Tuning a nanobody against a winged helix DNA-binding protein

The target is a winged helix DNA-binding protein from Actinomycetes, or possibly one domain of it: MSQERDPLTTELAHLVHQVADRLRAEFRRAAGRLELPVTQAALLARLEEPTPMRALAEVLSCDASHVTGIVDGLERRGLVERRAAPKDRRVKLVALTDEGRRRRAELAEIHRSYTASVFALPEEERRALRELLGRVAAGLDAAR

The starting binder is a nanobody of 112 residues: EVQLVESGGGLVQAGGSLRLSCVASGILFYFAILAWYRQPPGNERDWVATIDGSRTSYADSVKGRFTVSRDNAKNTLYLQMNSLEPEDTATYYCWDKDDKIWGQGTLVTVSS

Co-folded model of the target and the binder:
Amino acid sequence: MSQERDPLTTELAHLVHQVADRLRAEFRRAAGRLELPVTQAALLARLEEPTPMRALAEVLSCDASHVTGIVDGLERRGLVERRAAPKDRRVKLVALTDEGRRRRAELAEIHRSYTASVFALPEEERRALRELLGRVAAGLDAAR
Amino acid sequence: EVQLVESGGGLVQAGGSLRLSCVASGILFYFAILAWYRQPPGNERDWVATIDGSRTSYADSVKGRFTVSRDNAKNTLYLQMNSLEPEDTATYYCWDKDDKIWGQGTLVTVSS
Repeated sequence: MSQERDPLTTELAHLVHQVADRLRAEFRRAAGRLELPVTQAALLARLEEPTPMRALAEVLSCDASHVTGIVDGLERRGLVERRAAPKDRRVKLVALTDEGRRRRAELAEIHRSYTASVFALPEEERRALRELLGRVAAGLDAAR
Repeated sequence: EVQLVESGGGLVQAGGSLRLSCVASGILFYFAILAWYRQPPGNERDWVATIDGSRTSYADSVKGRFTVSRDNAKNTLYLQMNSLEPEDTATYYCWDKDDKIWGQGTLVTVSS
């Protein structure tokens, strides 16, 4: 089976990797524009609400000690702060500061401008692509 | 703690092959730009290969003989070294560009 792969599936996988590599590169470029290490930018982009340290480790798929280092870097820049959780003071939450929210929005805008050319297709085709990719992604979750 | 641990070095005859591994722990591996460097005895570290996502690049001296690859599920960077020559003798290090962290190195000796 694996040695008799569907050539179309192989081609699609290759194309997806190429697009993903470009999106990764553009995110790194956006982070560089803001003089942020890409790891700090990645956490900043994912921090939508006050979040426990352990949950951030899971979201970023990295070690808790590495998350601590990333958070320390963001805190030194004044972009995040640590707070005790309202319902359990033993739990530390990482939250955006006002400057953190501004920088996160700026990062998103720069990243969006860099990725605009990645999906430079007619609107109808972009909507079709969204539908197809969404179906593929849903199938992967179901097959889990 | 962020750590890079190389393994797979050893003694090999010229013309032989060897595969080095670098296990990365605690880093954001998906976004990492990772590289192999080598330090020949008595010399400075020289760049060997870089991998950024699925894109790879190589020093001229190893192009066509060495292949860098990665396995995101295992947080592992590889260097496949083929057609080894005595000039490839060096301590090989993996390097994480974003965290600016080096591994401890693994010694490769290529004998005639």

The site is mostly helical. It offers the target's charged Asp21, Arg24 and Arg28, a nonpolar patch formed by Phe27, Val38 and Ala42, and a neighbouring surface around Thr39, Leu60, Cys62, His66 and Ile70. Numbering runs sequentially along each chain and follows no antibody scheme. All structures and effects on binding are computed, not measured. Each variant is made from the running best, which begins as the starting design.

In the binder's first binding loop, CDR1, Phe31 rests against target Phe27, Val38 and Ala42, with backbone hydrogen bonds to Arg24 and Arg28. In CDR3, Asp98 forms a salt bridge with target Arg28. If the running best acquires phenylalanine 31 to arginine and aspartate 98 to tyrosine, which way does predicted binding move? Downward, and the binder has no reliable placement. Adding a positive charge and removing a negative one near two target arginines could both hurt.

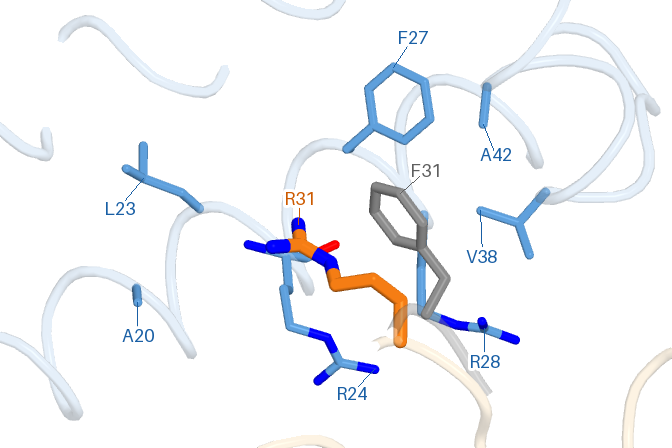
Phenylalanine 31 to arginine is overlaid on the earlier pose, with the old side chain gray, the new one orange, and target residues including Arg24, Phe27 and Arg28 blue. In every panel, a dashed line is a polar contact in that particular model; the description keeps to bonds found in a majority of the models.

Does phenylalanine 31 to lysine, alone at that same nonpolar patch, weaken or strengthen the modelled grip? It weakens it, and no dependable complex emerges. Lysine probably replaces the ring's packing poorly while bringing like charge toward the target's arginines.

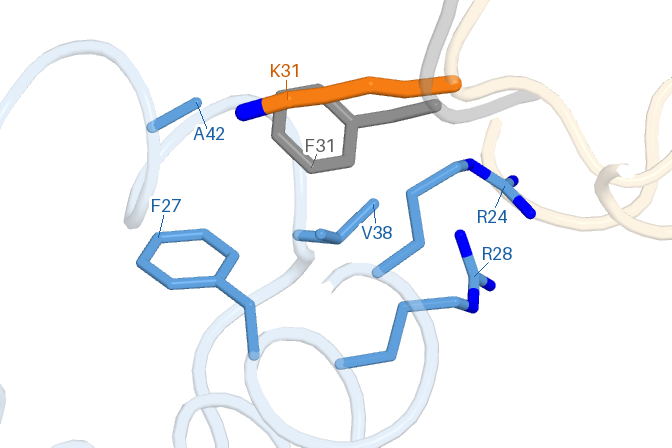
Phenylalanine 31 to lysine is overlaid on the earlier pose beside target Arg24, Phe27, Arg28, Val38 and Ala42.

Binder Ile33, in CDR1, leans on target Arg28. Is isoleucine 33 to methionine a good or bad idea for binding? A bad one: predicted binding drops, and the binder's position becomes uncertain. Branched isoleucine may support the arginine's hydrocarbon stem better than flexible methionine can.

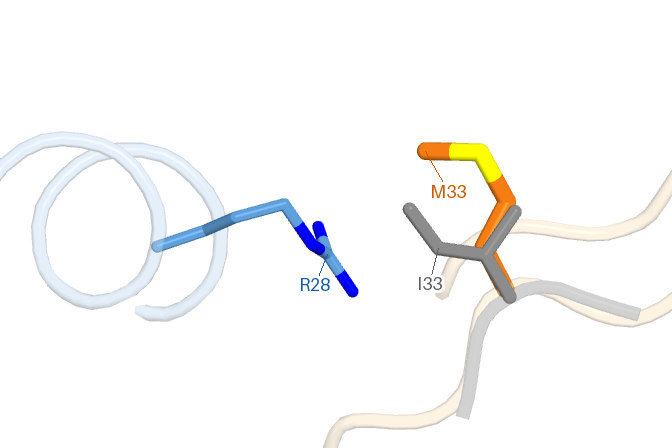
Isoleucine 33 to methionine is shown with target Arg28.

After phenylalanine 31 to glycine, which removes the binder ring touching target Phe27, Val38 and Ala42, is the binder expected to attach better? No, less well, with no trustworthy arrangement of the two proteins. Glycine adds no charge, so lost packing or a looser loop is the likely cause.

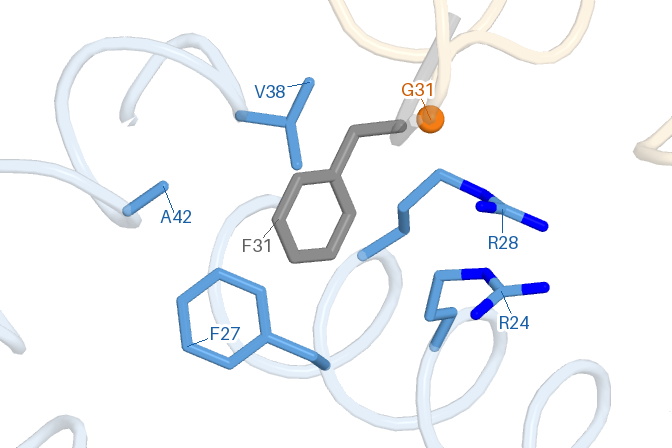
Phenylalanine 31 to glycine is shown among target Arg24, Phe27, Arg28, Val38 and Ala42.

In the binder's CDR2, Asp52 makes a salt bridge with target Arg24. What is the expected affinity change for aspartate 52 to serine? A decrease, and the new contacts cannot be assigned. Serine can form hydrogen bonds but is neutral, which suggests that the charge pairing matters.

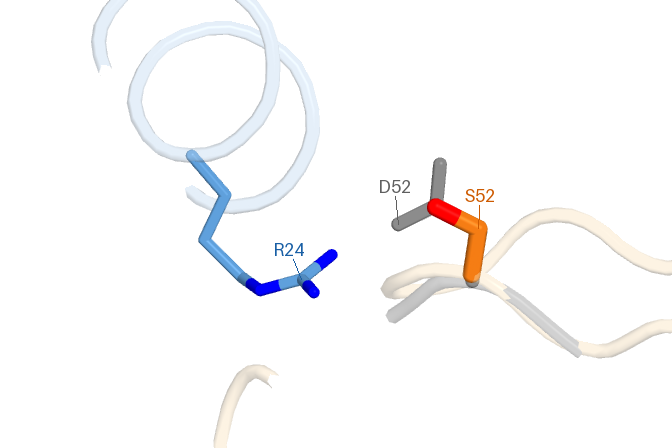
Aspartate 52 to serine is overlaid on the earlier pose beside target Arg24.

Binder Ala32 only grazes target Arg24, while its neighbour Phe31 covers the nonpolar patch. Is complex formation favoured or disfavoured by phenylalanine 31 to glutamine with alanine 32 to glutamate? It is predicted to be disfavoured, and the binding geometry is unresolved. Polar glutamine may suit the patch poorly, though this variant cannot separate the two substitutions.

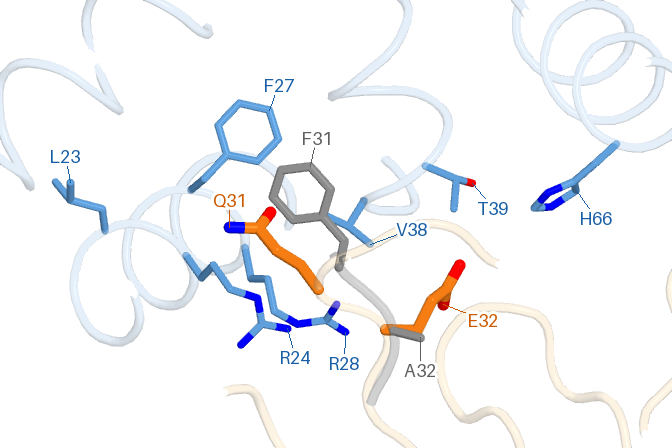
Phenylalanine 31 to glutamine and alanine 32 to glutamate are overlaid on the earlier pose near target Arg24, Phe27, Arg28, Val38 and Thr39.

Binder Phe29, in CDR1, has no lasting contact with the target. With phenylalanine 29 to valine, which way does computed binding move? Upward, and this variant becomes the running best. Val29 makes no steady contact either, but the binder shifts. Its Leu28 gains a backbone hydrogen bond to target Thr39 and packing against Ile70. Target His66 gives up its bonds or packing with binder Gly26, Ile27 and Leu28, and bonds to the backbone of binder Ala24 instead. The benefit seems indirect, perhaps because a smaller side chain lets the loop settle differently.

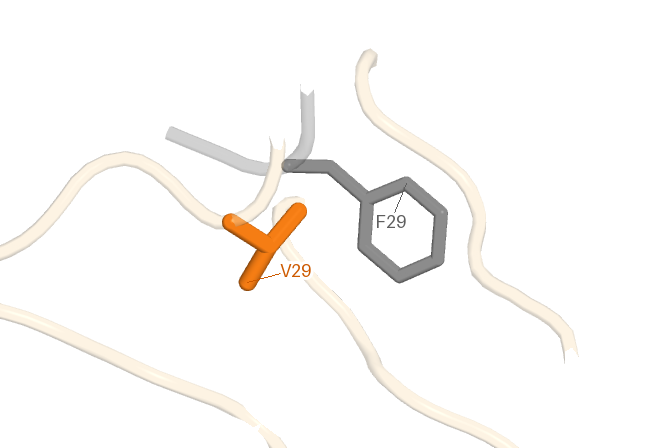
Phenylalanine 29 to valine is shown with no target residue near enough to draw.

Binder Gly53, in CDR2, lightly brushes target Asp21 and Arg24. Does glycine 53 to leucine strengthen or weaken the predicted grip? It weakens it greatly, leaving no credible placement. There may be no room for a large side chain here, or the loop may need a backbone shape that glycine adopts most easily.

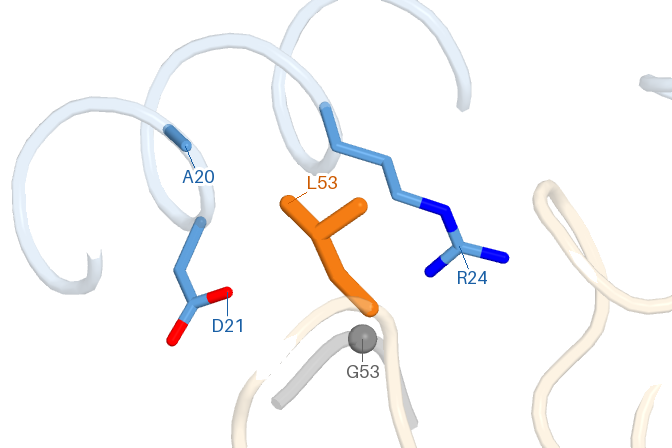
Glycine 53 to leucine is shown with target Ala20, Asp21 and Arg24.

Binder Leu28 now nestles against target Thr39, Leu60, Cys62 and Ile70, and Gly53 still skims Asp21 and Arg24. Is leucine 28 to glycine with glycine 53 to arginine a good or bad idea? A bad one: modelled binding falls sharply, and the complex is poorly defined. Stripping away nonpolar packing and crowding position 53 are both plausible causes.

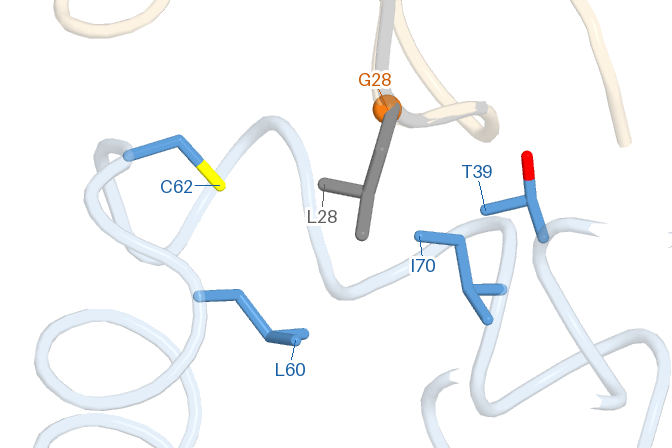
Leucine 28 to glycine is overlaid on the earlier pose beside target Thr39, Leu60, Cys62 and Ile70.

Binder Ser54, in CDR2, touches target His17 and hydrogen bonds to Asp21 through both backbone and side chain. After serine 54 to glycine, together with leucine 28 to phenylalanine at the surface around target Leu60, is the binder predicted to attach better? No, far less well, and its orientation is unclear. The ring may not fit leucine's space, and glycine lacks serine's hydroxyl, so either could be responsible.

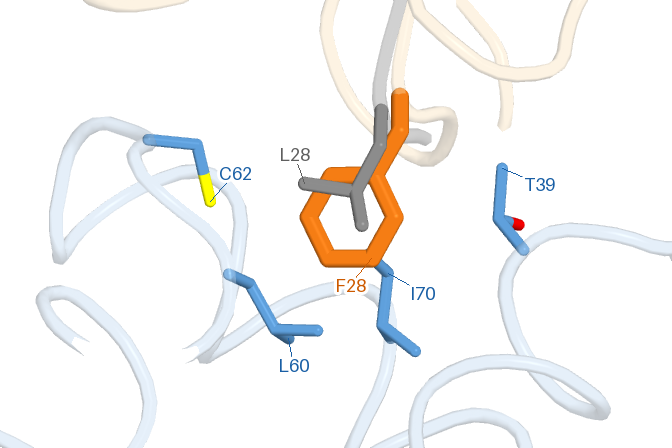
Leucine 28 to phenylalanine is shown with target Thr39, Leu60, Cys62 and Ile70.

What affinity change is expected from leucine 28 to valine alone, at the binder position touching target Thr39, Leu60, Cys62 and Ile70? A decrease. Val28 keeps the backbone bond to Thr39 and still meets Thr39 and Leu60, but no longer reaches Cys62 or Ile70. New packing between binder Ser25 and target His66 apparently does not compensate. Leucine's extra length seems to matter.

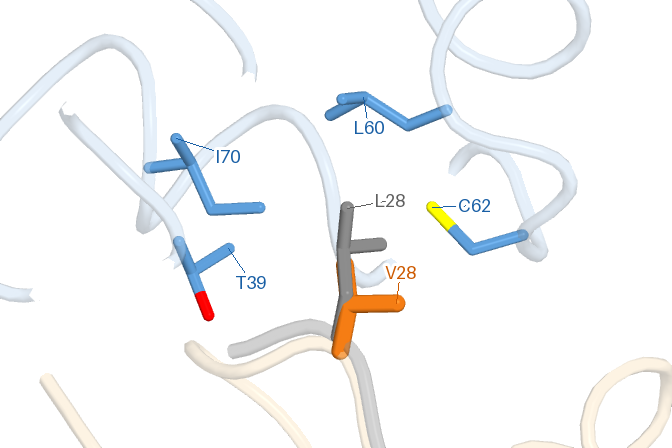
Leucine 28 to valine is shown with target Thr39, Leu60, Cys62 and Ile70.

In the running best, binder Phe31 still covers the nonpolar patch, and Ala32 has a backbone hydrogen bond to target Arg24. Is complex formation favoured or disfavoured by phenylalanine 31 to valine with alanine 32 to glutamate? Favoured, in the prediction, and both substitutions are carried forward. Val31 keeps target Val38, Ala42 and the bond to Arg28, but lets go of Phe27 and Arg24. Glu32 trades the Arg24 bond for hydrogen bonds to the backbone and side chain of target Thr39. Binder Tyr30 exchanges packing against target Arg24 for a bond to Leu60's backbone, and binder Asp98 meets target Val38.

Glu32 also appears in the losing variant with glutamine 31, so keeping position 31 nonpolar may be the difference. That variant lacks Val29, however, so the comparison isolates neither substitution.

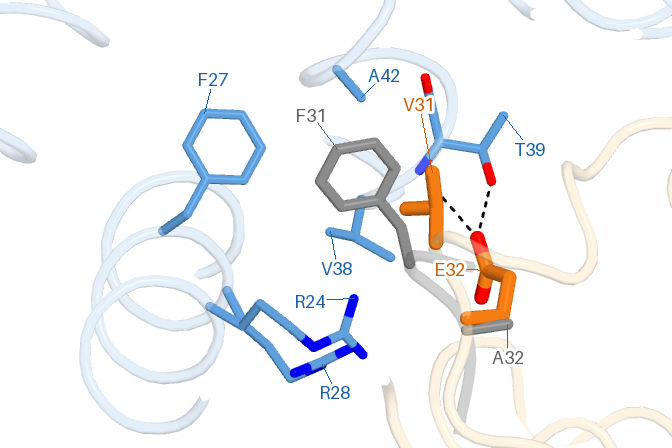
Phenylalanine 31 to valine and alanine 32 to glutamate are shown with target Arg24, Phe27, Arg28, Val38, Thr39 and Ala42.

Binder Val31 lies against target Val38 and Ala42, while Asp99 in CDR3 hardly reaches target Pro37. If the running best acquires valine 31 to tryptophan and aspartate 99 to asparagine, where does predicted binding go? Upward, making this the running best. Trp31 spans target Arg24, Phe27, Val38 and Ala42 and keeps the backbone bond to Arg28, while Asn99 stays peripheral. Target Arg24 regains packing from binder Tyr30 and a backbone bond from position 32. The bonds from Tyr30 and Glu32 to the target backbone disappear, as does Asp98's packing against Val38. Broad aromatic coverage is the likeliest explanation, though removing the charge at 99 may contribute.

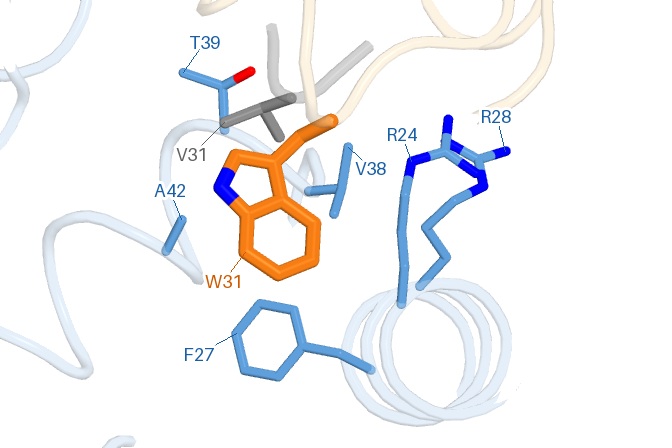
Valine 31 to tryptophan is shown with target Arg24, Phe27, Arg28, Val38, Thr39 and Ala42.

Binder Tyr30 lies against target Arg24 and bonds to it through the backbone, and Arg55 in CDR2 just grazes target Asp21. Does tyrosine 30 to phenylalanine with arginine 55 to asparagine weaken or strengthen the computed grip? It weakens it. Both new residues make the same contacts as the old ones, so the contacts do not explain the loss.

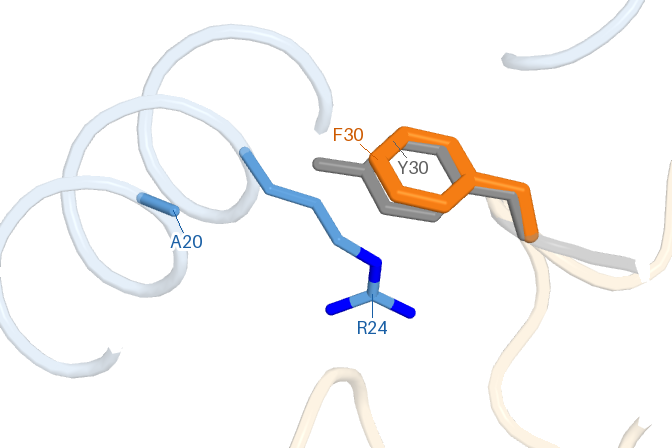
Tyrosine 30 to phenylalanine is shown with target Ala20 and Arg24.

With binder Ile33 resting on target Arg28 and binder Arg55 at the fringe of Asp21, is isoleucine 33 to glutamate plus arginine 55 to methionine a good or bad idea? A bad one, as predicted binding drops steeply. Glu33 scarcely meets Arg28, and Met55 remains marginal. Binder Asp52 gains a salt bridge to Arg28 and Asp98 packs against it, while Glu32 loses its backbone bond to target Arg24. Packing at 33 may be worth more than an opposite charge, although Arg55 is replaced in both this and the previous variant and could matter too.

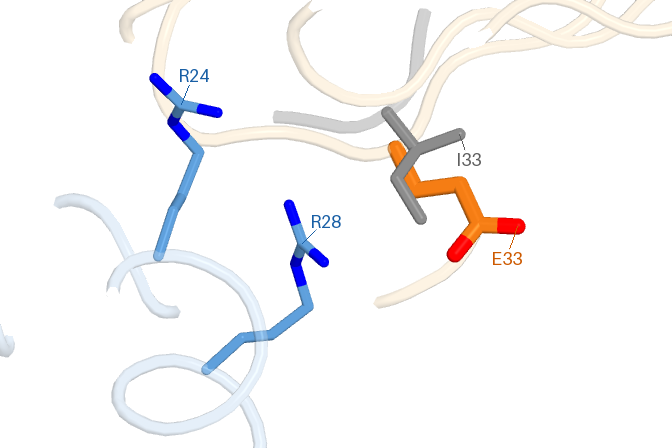
Isoleucine 33 to glutamate is shown with target Arg24 and Arg28.

Binder Gly26, in CDR1, skims target Thr39, His66, Gly69 and Ile70, beside the surface that binder Leu28 occupies. After glycine 26 to isoleucine and leucine 28 to isoleucine, is the binder expected to attach better? No, much less well, with no settled binding mode. Bulk at 26 may crowd the target, and isoleucine at 28, branched near the backbone like valine, may fit less well than leucine.

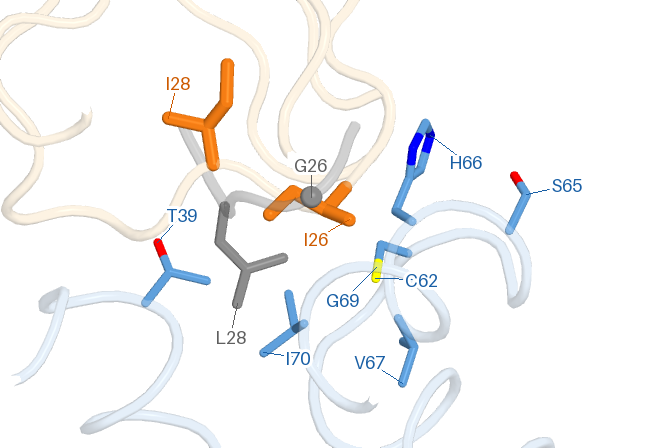
Glycine 26 to isoleucine and leucine 28 to isoleucine are overlaid on the earlier pose near target Thr39, Cys62, His66, Gly69 and Ile70.

Binder Ile27, also in CDR1, makes only glancing contact with target Thr39 and Ile70. What is the expected affinity change for isoleucine 27 to arginine? A large decrease, and the binder cannot be placed reliably. Such faint contacts do not account for this, though a long charged side chain might disturb how the loop sits.

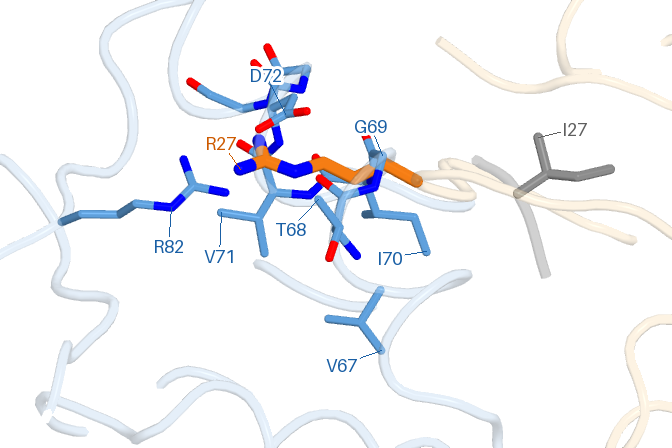
Isoleucine 27 to arginine is overlaid on the earlier pose near target residues including Gly69, Ile70, Asp72 and Arg82.

The best design overall carries phenylalanine 29 to valine, phenylalanine 31 to tryptophan, alanine 32 to glutamate and aspartate 99 to asparagine, and is predicted to bind far better than the start, with a confidently modelled interface. Its sequence is: EVQLVESGGGLVQAGGSLRLSCVASGILVYWEILAWYRQPPGNERDWVATIDGSRTSYADSVKGRFTVSRDNAKNTLYLQMNSLEPEDTATYYCWDKDNKIWGQGTLVTVSS

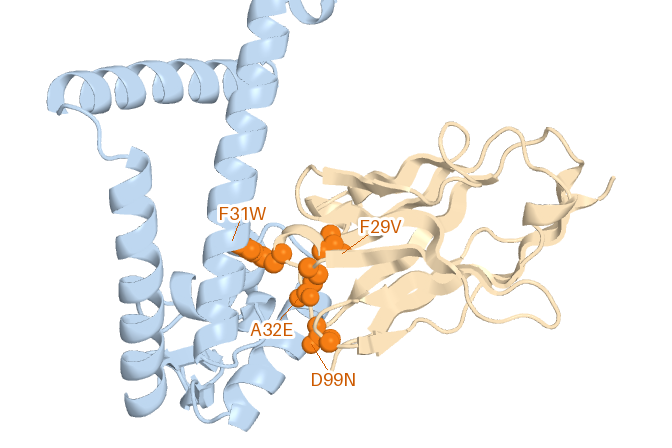
The whole final complex shows the target in pale blue and the binder in pale orange, with side chains that differ from the start as orange spheres.

The predictions favour a binder with two nonpolar anchors in CDR1. Leucine at 28 reaches across target Thr39, Leu60, Cys62 and Ile70, and a hydrophobic residue at 31, tryptophan in the best design, covers target Phe27, Val38 and Ala42. Valine at 29 appears to help seat this loop, with glutamate at 32 bonding to target Thr39 and isoleucine at 33 supporting target Arg28. Around them, the favoured design pairs binder Asp52 and Tyr30 with target Arg24, binder Asp98 with Arg28, and binder Ser54 with Asp21 and His17, while framework residues Ala24 and Asn75 meet target His66.

The predictions argue against lysine or glycine at binder position 31, a shorter side chain at 28, methionine at 33, arginine at 27, bulk at 53 and loss of the acid at 52. Arginine or glutamine at 31, glutamate at 33, and the substitutions at 26, 30, 54, 55 and 98 also look unfavourable, but that evidence comes only from paired changes.